The target is a bacterial pectin degradation protein: MFVLDSQIASEELDNGVVRKIKGYIDDLMLVELTWKAGQEGVLHHHPHRQCDYVVKGRFEVTLGGEKRALGPGDCFYVKADVPHGVKALEDGGVLLDIFTPMREDFIK

The starting binder is a nanobody, numbered sequentially along its chain: QLQLVESGGGLVQAGGSLRLSCTASGSTSFAGWFRQGPGKEREFVAVIVWKSGATYYVDSVKGRFTISRDNAKNTLYLQMNSLKSEDTAVYYCAAQVSPLEDKQYWGKGTRVTVSS

Backbone model:
């Protein structure tokens, strides 16, 4: 299955972050998030395992009890229900979120 | 709307203890304490996943602070021992109602001042 970026709708979330669901097959989901400086994904949890990859910009990531600044090429992994949060440090930051199982709550 | 009401803040000498409380108007899936010190950004202090009881702490408070909950009262506690001047902050209660929501709810905060 191919997914073309030009055909994907974007959604602005309550925190101002722009989300694109890049697609999913079976239980594997890819999501792209675009951020402005100072926008936060507040500390939260979910049962879905998650991998994040920094495409562009810099982010302060809180994972469990640790905090770390990440830049392009850096990533982090979230086990089920581990609290995590993100703060964008630069305008135009881009994260890819990979979930398994897929975030069905995003598809409504 | 979920409402969160903090209490228990105050003035305490270094080495002392305080217990903060946060009463929620309904059930939560995830709740915790954040703080903002003078001239500093708000930081995570301690959180609890309500279902499992799993707790997580920022490194600077590990071994000194204990988060706990009372399921029947929808109440969250923070026992703060061995307080340091660096713990001086406004402490906020924050919560998620569901792990499938992006919305975070915040209390108005309670001030903790640790005198040296």

Every structure and binding outcome here is predicted by computation, and none has been measured.

## Trial 1

The starting binder has no reliable pose from which to read contacts. Is V49I+D102P+Q104Y expected to enhance or reduce its affinity?

Result: Expected to enhance it greatly, and all three substitutions are kept. Binder I49 rests against target H45 and D81, and binder P102 against target H44. Binder Y104 covers target V42 and L43, hydrogen-bonding to the latter's backbone. Together they probably anchor the binder, though none can be credited alone.

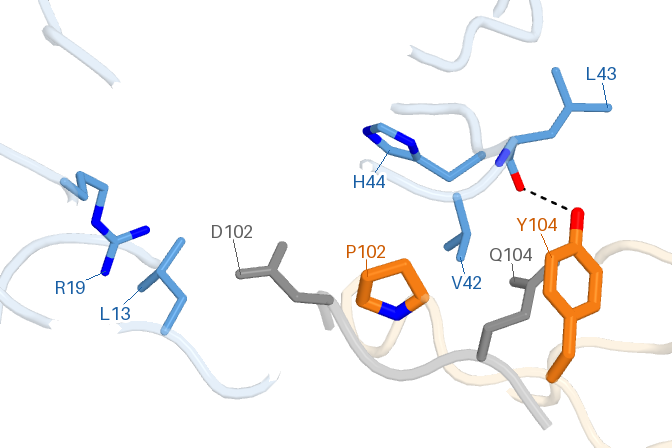
Q104Y and D102P, with old side chains gray, new ones orange, and target L13, R19, V42, L43 and H44 blue. Here and below, any dashes link polar atoms that lie close in one sampled model; some don't hold up in repeat predictions, and the text doesn't count them.

## Trial 2

Binder Y104 touches target V42 and L43 and bonds to the L43 backbone. Is the Y104L variant predicted to bind more tightly than the best design so far?

Result: No; predicted binding is weaker, so tyrosine stays. Leucine reaches only target V42, and several contacts shift elsewhere. It probably covers this loop less well than an aromatic ring.

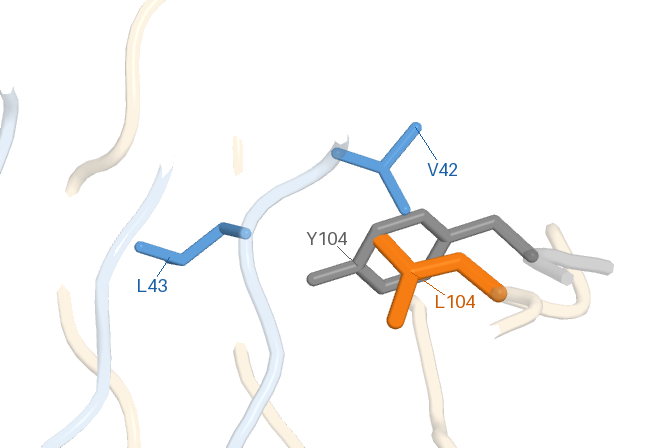
Y104L beside target V42 and L43.

## Trial 3

Binder S29 grazes target H45, binder F30 lies against target L43, H44, H45 and P83, and binder Q96 hydrogen-bonds to the target's L43 backbone. What is the likely effect of S29H+F30R+Q96L?

Result: Likely a large loss in binding, and the variant is dropped. No dependable pose remains. Placing a charge in a packed site and removing a hydrogen-bonding amide are both plausible causes.

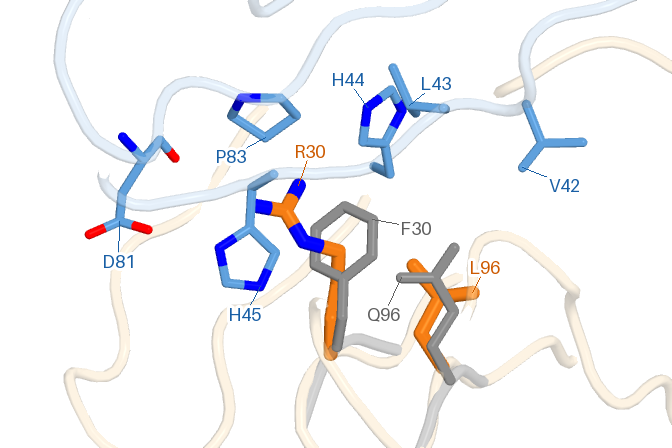
F30R and Q96L laid onto the earlier pose, near target L43, H44, H45 and P83.

## Trial 4

Binder F30 sits among target L43, H44, H45 and P83, binder A31 has no steady partner, and binder P102 meets target H44. Does F30L+A31M+P102I weaken or strengthen predicted binding?

Result: Neither; the prediction holds steady, and nothing is kept. Leucine retains only target H45, methionine finds no lasting contact, and isoleucine spans target V42 and H44. Binder S29 also gains a hydrogen bond to target H45, so gains may offset losses.

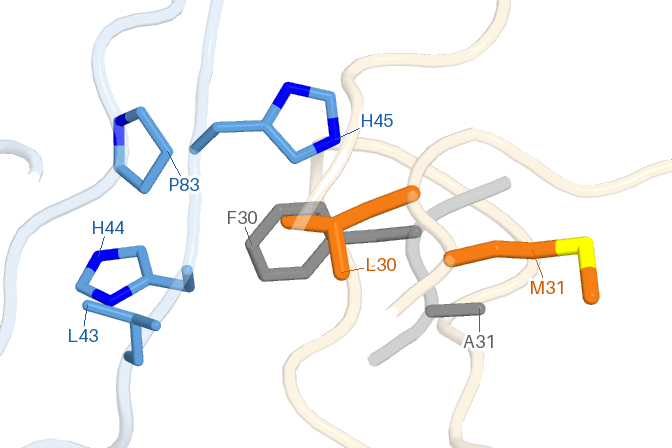
F30L and A31M with target L43, H44, H45 and P83.

## Trial 5

Binder S29 only brushes target H45. Is S29D predicted to be deleterious to binding?

Result: No; it is predicted to be advantageous and joins the best design so far. Aspartate hydrogen-bonds to target H45, although binder Y104 loses its packing against target L43. The carboxylate probably offers histidine a better acceptor than the shorter serine does.

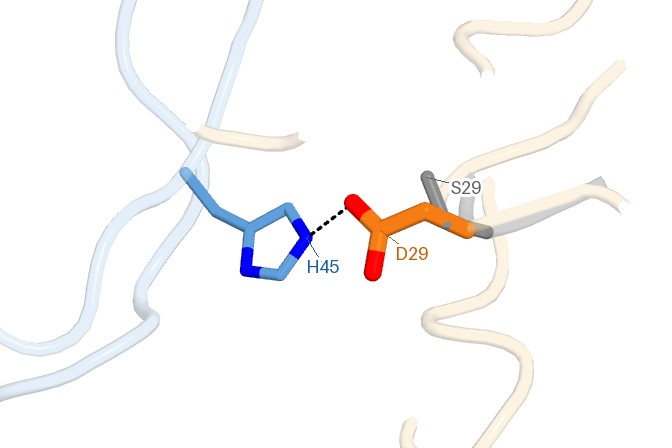
S29D beside target H45.

## Trial 6

Binder V47 leans on target L43. True or false: the V47Q variant is predicted to bind less tightly than the best design so far?

Result: True, far less tightly in the prediction, so valine stays. The variant cannot be placed with confidence. A longer, polar side chain probably suits this hydrophobic contact poorly.

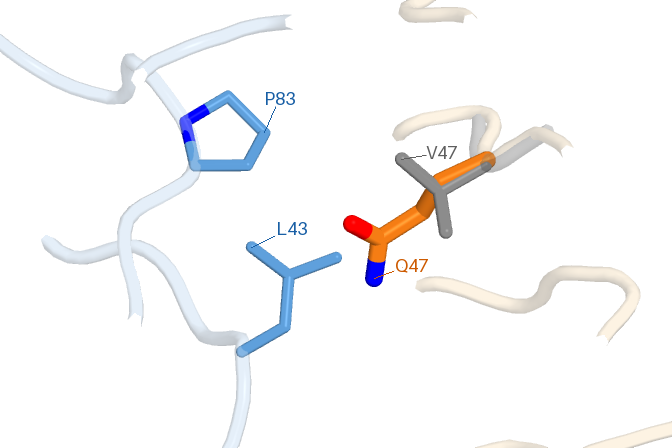
V47Q laid onto the earlier pose, with target L43 and P83.

## Trial 7

Binder Y56 lies against target G64 and P83, while binder Y104 touches target V42 and bonds to the L43 backbone. Is Y56F+Y104L expected to enhance or reduce affinity?

Result: Expected to reduce it sharply, and both tyrosines stay. The new side chains keep the packing partners, but binder positions 104 and 96 both lose their hydrogen bonds to target L43. Releasing that backbone may explain the loss, though the missing hydroxyl at 56 could contribute.

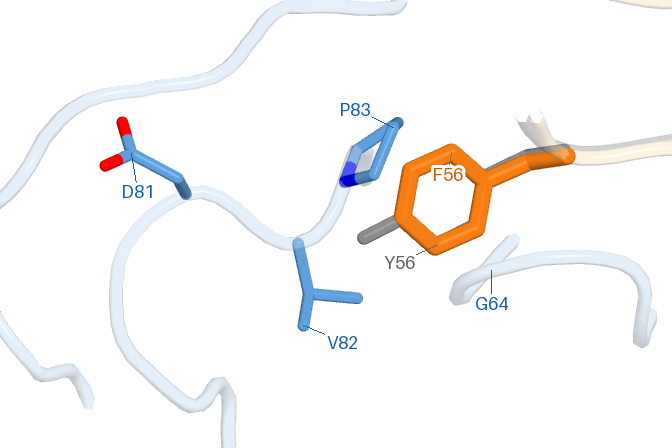
Y56F with target G64, D81, V82 and P83.

## Trial 8

Binder P102 contacts target H44, and binder Y104 holds target V42 and the L43 backbone. Is the P102E+Y104F variant predicted to bind more tightly than the best design so far?

Result: No, predicted binding is essentially unchanged, and the pair is set aside. Glutamate still meets target H44 and adds a salt bridge to target R103. Phenylalanine covers target V42 and L43 without the hydrogen bond. Either the salt bridge compensates, or the ring supplies much of what tyrosine offers.

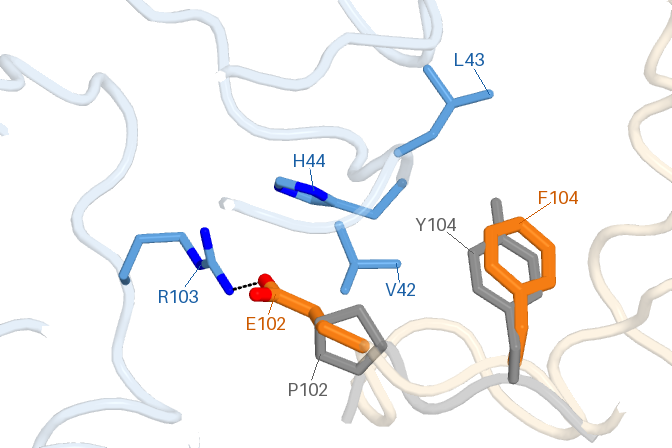
Y104F and P102E with target V42, L43, H44 and R103.

## Trial 9

Binder F30 nestles among target L43, H44, H45 and P83. What is the likely effect of F30Y?

Result: Likely a large loss in binding, so phenylalanine stays. No convincing pose emerges. Since tyrosine adds only a hydroxyl, the site probably lacks either room or a polar partner for it.

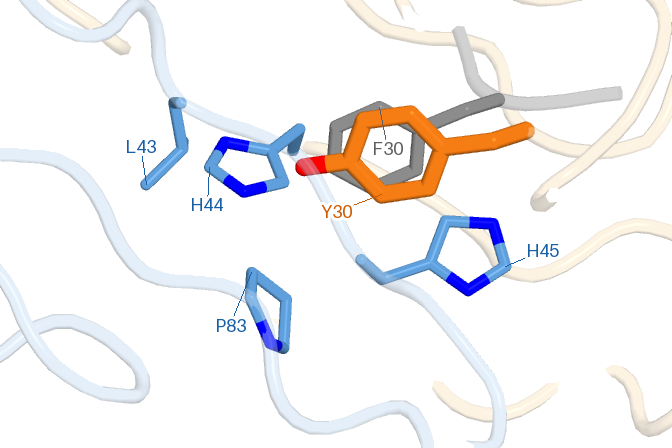
F30Y with target L43, H44, H45 and P83.

## Trial 10

Binder L100 rests against target D105. Does L100H weaken or strengthen modelled binding?

Result: Neither; modelled binding is steady, and leucine stays. Histidine touches the same helical residue, suggesting that this contact tolerates quite different side chains.

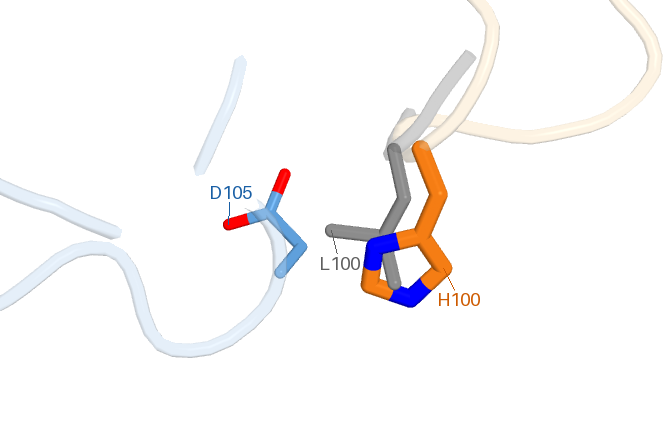
L100H beside target D105.

## Trial 11

Binder D29 hydrogen-bonds to target H45. Is D29T predicted to be deleterious?

Result: Yes, it is predicted to harm binding and is dropped. Threonine makes only glancing contact with target H45. Losing the hydrogen bond apparently outweighs the packing that binder Y104 regains against target L43.

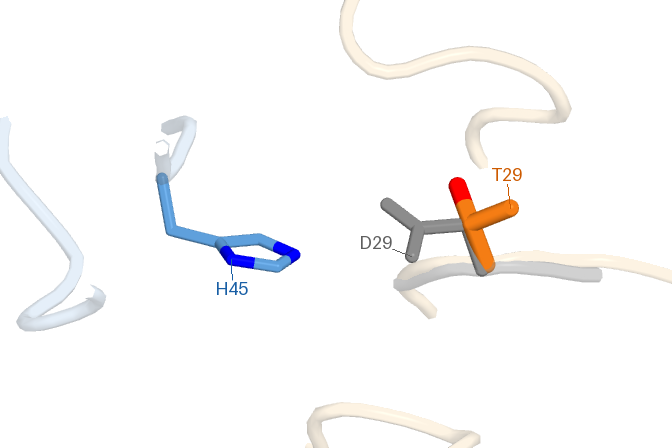
D29T beside target H45.

## Trial 12

Binder V97 has no lasting contact with the target. True or false: the V97I variant is expected to bind less tightly than the best design so far?

Result: False; expected binding is roughly equal, and valine stays. Isoleucine finds no steady partner either, so its extra carbon presumably adds nothing to the interface.

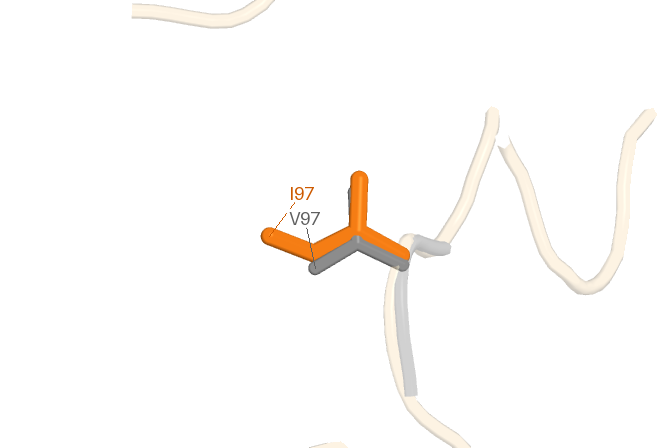
V97I, with no target residue near enough to be drawn.

## Trial 13

Binder F30 touches target L43, H44, H45 and P83; binder I49, target H45 and D81; and binder Y56, target G64 and P83. Is F30L+I49V+Y56F expected to enhance or reduce affinity?

Result: Expected to reduce it greatly, and none is kept. Leucine gives up target L43 and P83, valine gives up target D81, and phenylalanine adds target V82. Shrinking two side chains around target H45 may loosen the fit, but the three effects cannot be separated.

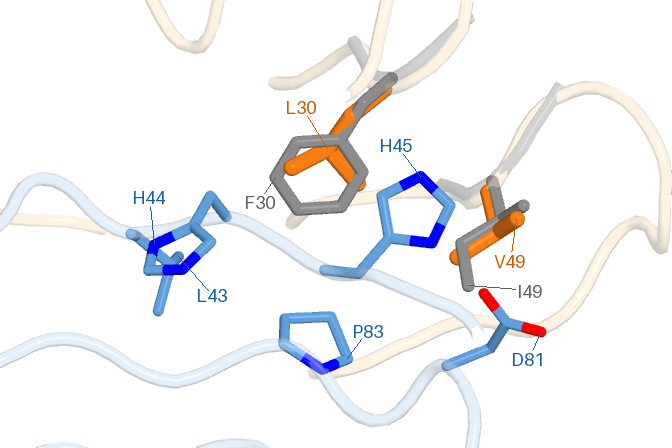
F30L and I49V with target L43, H44, H45, D81 and P83.

## Trial 14

Binder D29 bonds to target H45, and binder L100 touches target D105. Is the D29Y+L100E variant predicted to bind more tightly than the best design so far?

Result: Yes, predicted binding is tighter, and both substitutions are carried forward. Tyrosine lies against target H45 and hydrogen-bonds to both its side chain and its backbone, while glutamate keeps contact with target D105. Binder Q96 now touches target H44, and binder I49 trades target D81 for P83. The fuller grip on the histidine is a plausible cause, though tyrosine is not tested alone.

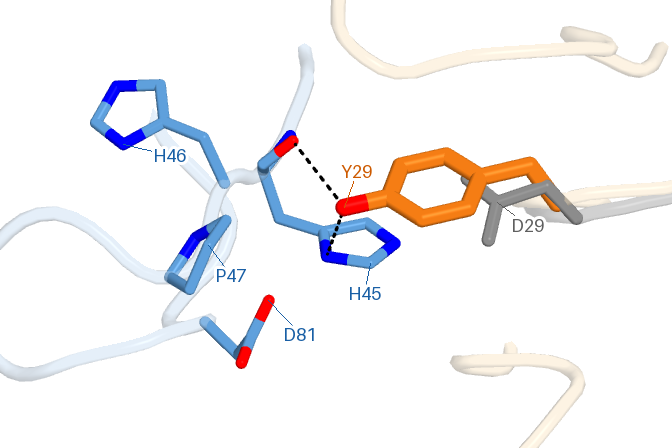
D29Y with target H45, H46, P47 and D81.

## Trial 15

Binder F30 still contacts target L43, H44, H45 and P83. What is the likely effect of F30L by itself?

Result: Likely a loss in binding, so phenylalanine stays. Leucine reaches the two target histidines but neither L43 nor P83. The broader ring seems to bridge the two loops better, which suggests that the accompanying changes masked this cost in trial 4.

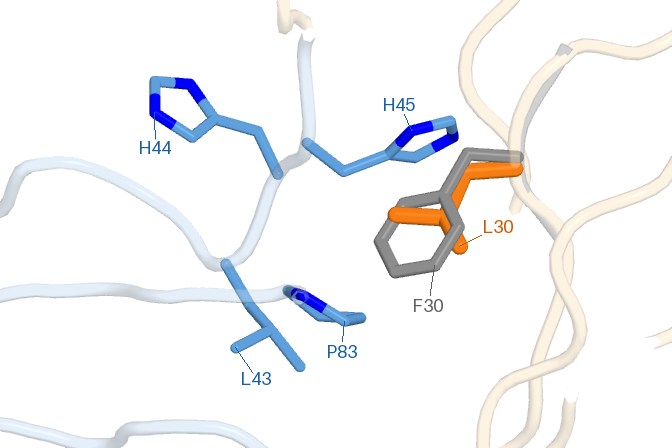
F30L with target L43, H44, H45 and P83.

## Trial 16

Binder Y29 presses against target H45 and bonds to it twice, while binder Q96 touches target H44 and bonds to the L43 backbone. Does Y29N+Q96N weaken or strengthen predicted binding?

Result: It weakens predicted binding severely and is discarded. There is no trustworthy pose to inspect. Asparagine can form hydrogen bonds, but may be too short at one or both positions.

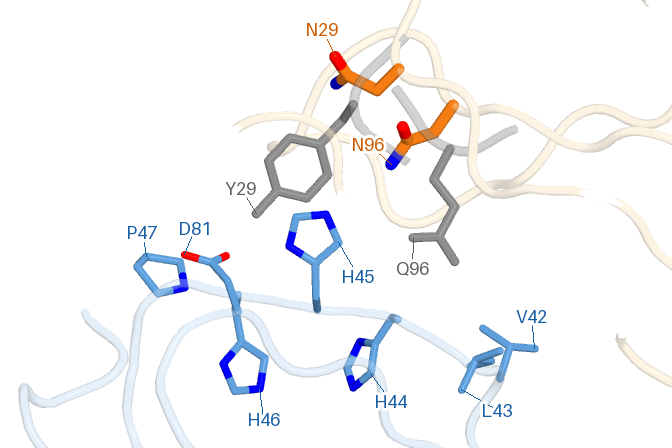
Y29N and Q96N laid onto the earlier pose, with target V42 through P47 and D81.

## Trial 17

Binder Y29 grips target H45, binder E100 touches target D105, and binder P102 meets target H44. Is Y29D+E100R+P102I predicted to be deleterious?

Result: Yes, deleterious in the prediction, and none is kept. Aspartate retains only the side-chain bond to target H45, and isoleucine still meets target H44. Arginine finds no steady contact, despite a charge opposite to that of target D105. The reduced contact at binder position 29, 100 or both probably accounts for the loss.

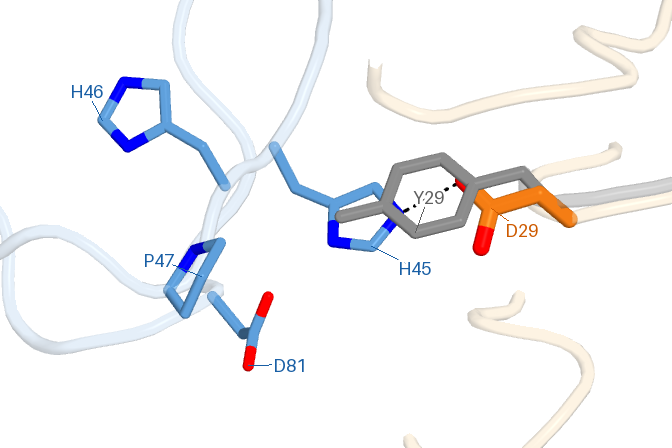
Y29D with target H45, H46, P47 and D81.

## What the predictions favor

The best design overall comes from trial 14. It carries S29Y+V49I+L100E+D102P+Q104Y relative to the start, has a confident pose, and is predicted to bind far better.

Its sequence is: QLQLVESGGGLVQAGGSLRLSCTASGSTYFAGWFRQGPGKEREFVAVIIWKSGATYYVDSVKGRFTISRDNAKNTLYLQMNSLKSEDTAVYYCAAQVSPEEPKYYWGKGTRVTVSS

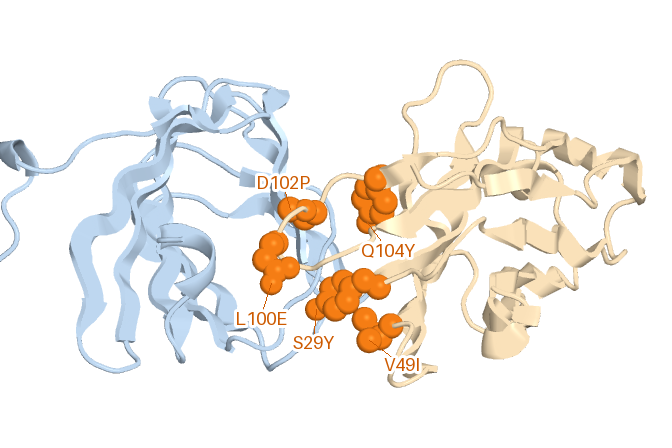
The final complex, with the target pale blue, the binder pale orange, and side chains that differ from the start as orange spheres.

The predictions favor a binder that surrounds the target's V42 to H45 loop and reaches neighboring P83. At the center, they favor phenylalanine at binder position 30 and a small hydrophobic residue, valine, at 47 against target L43. Binder position 29 does best with a side chain that hydrogen-bonds to target H45, as aspartate does and the final tyrosine does more extensively.

The favored design also holds the target's L43 backbone with binder Q96 and has an aromatic ring at binder 104. Binder I49 and Y56 add packing, although positions 49, 56 and 96 are never changed alone. Binder F44 contacts target L43 and G65, and binder E41 forms a salt bridge with target K87, but neither is varied. Binder positions 97, 100 and 102 appear more tolerant.

The predictions disfavor leucine or tyrosine at binder 30, glutamine at 47, threonine at 29 and leucine at 104, along with combinations that shorten the side chains reaching the central loop.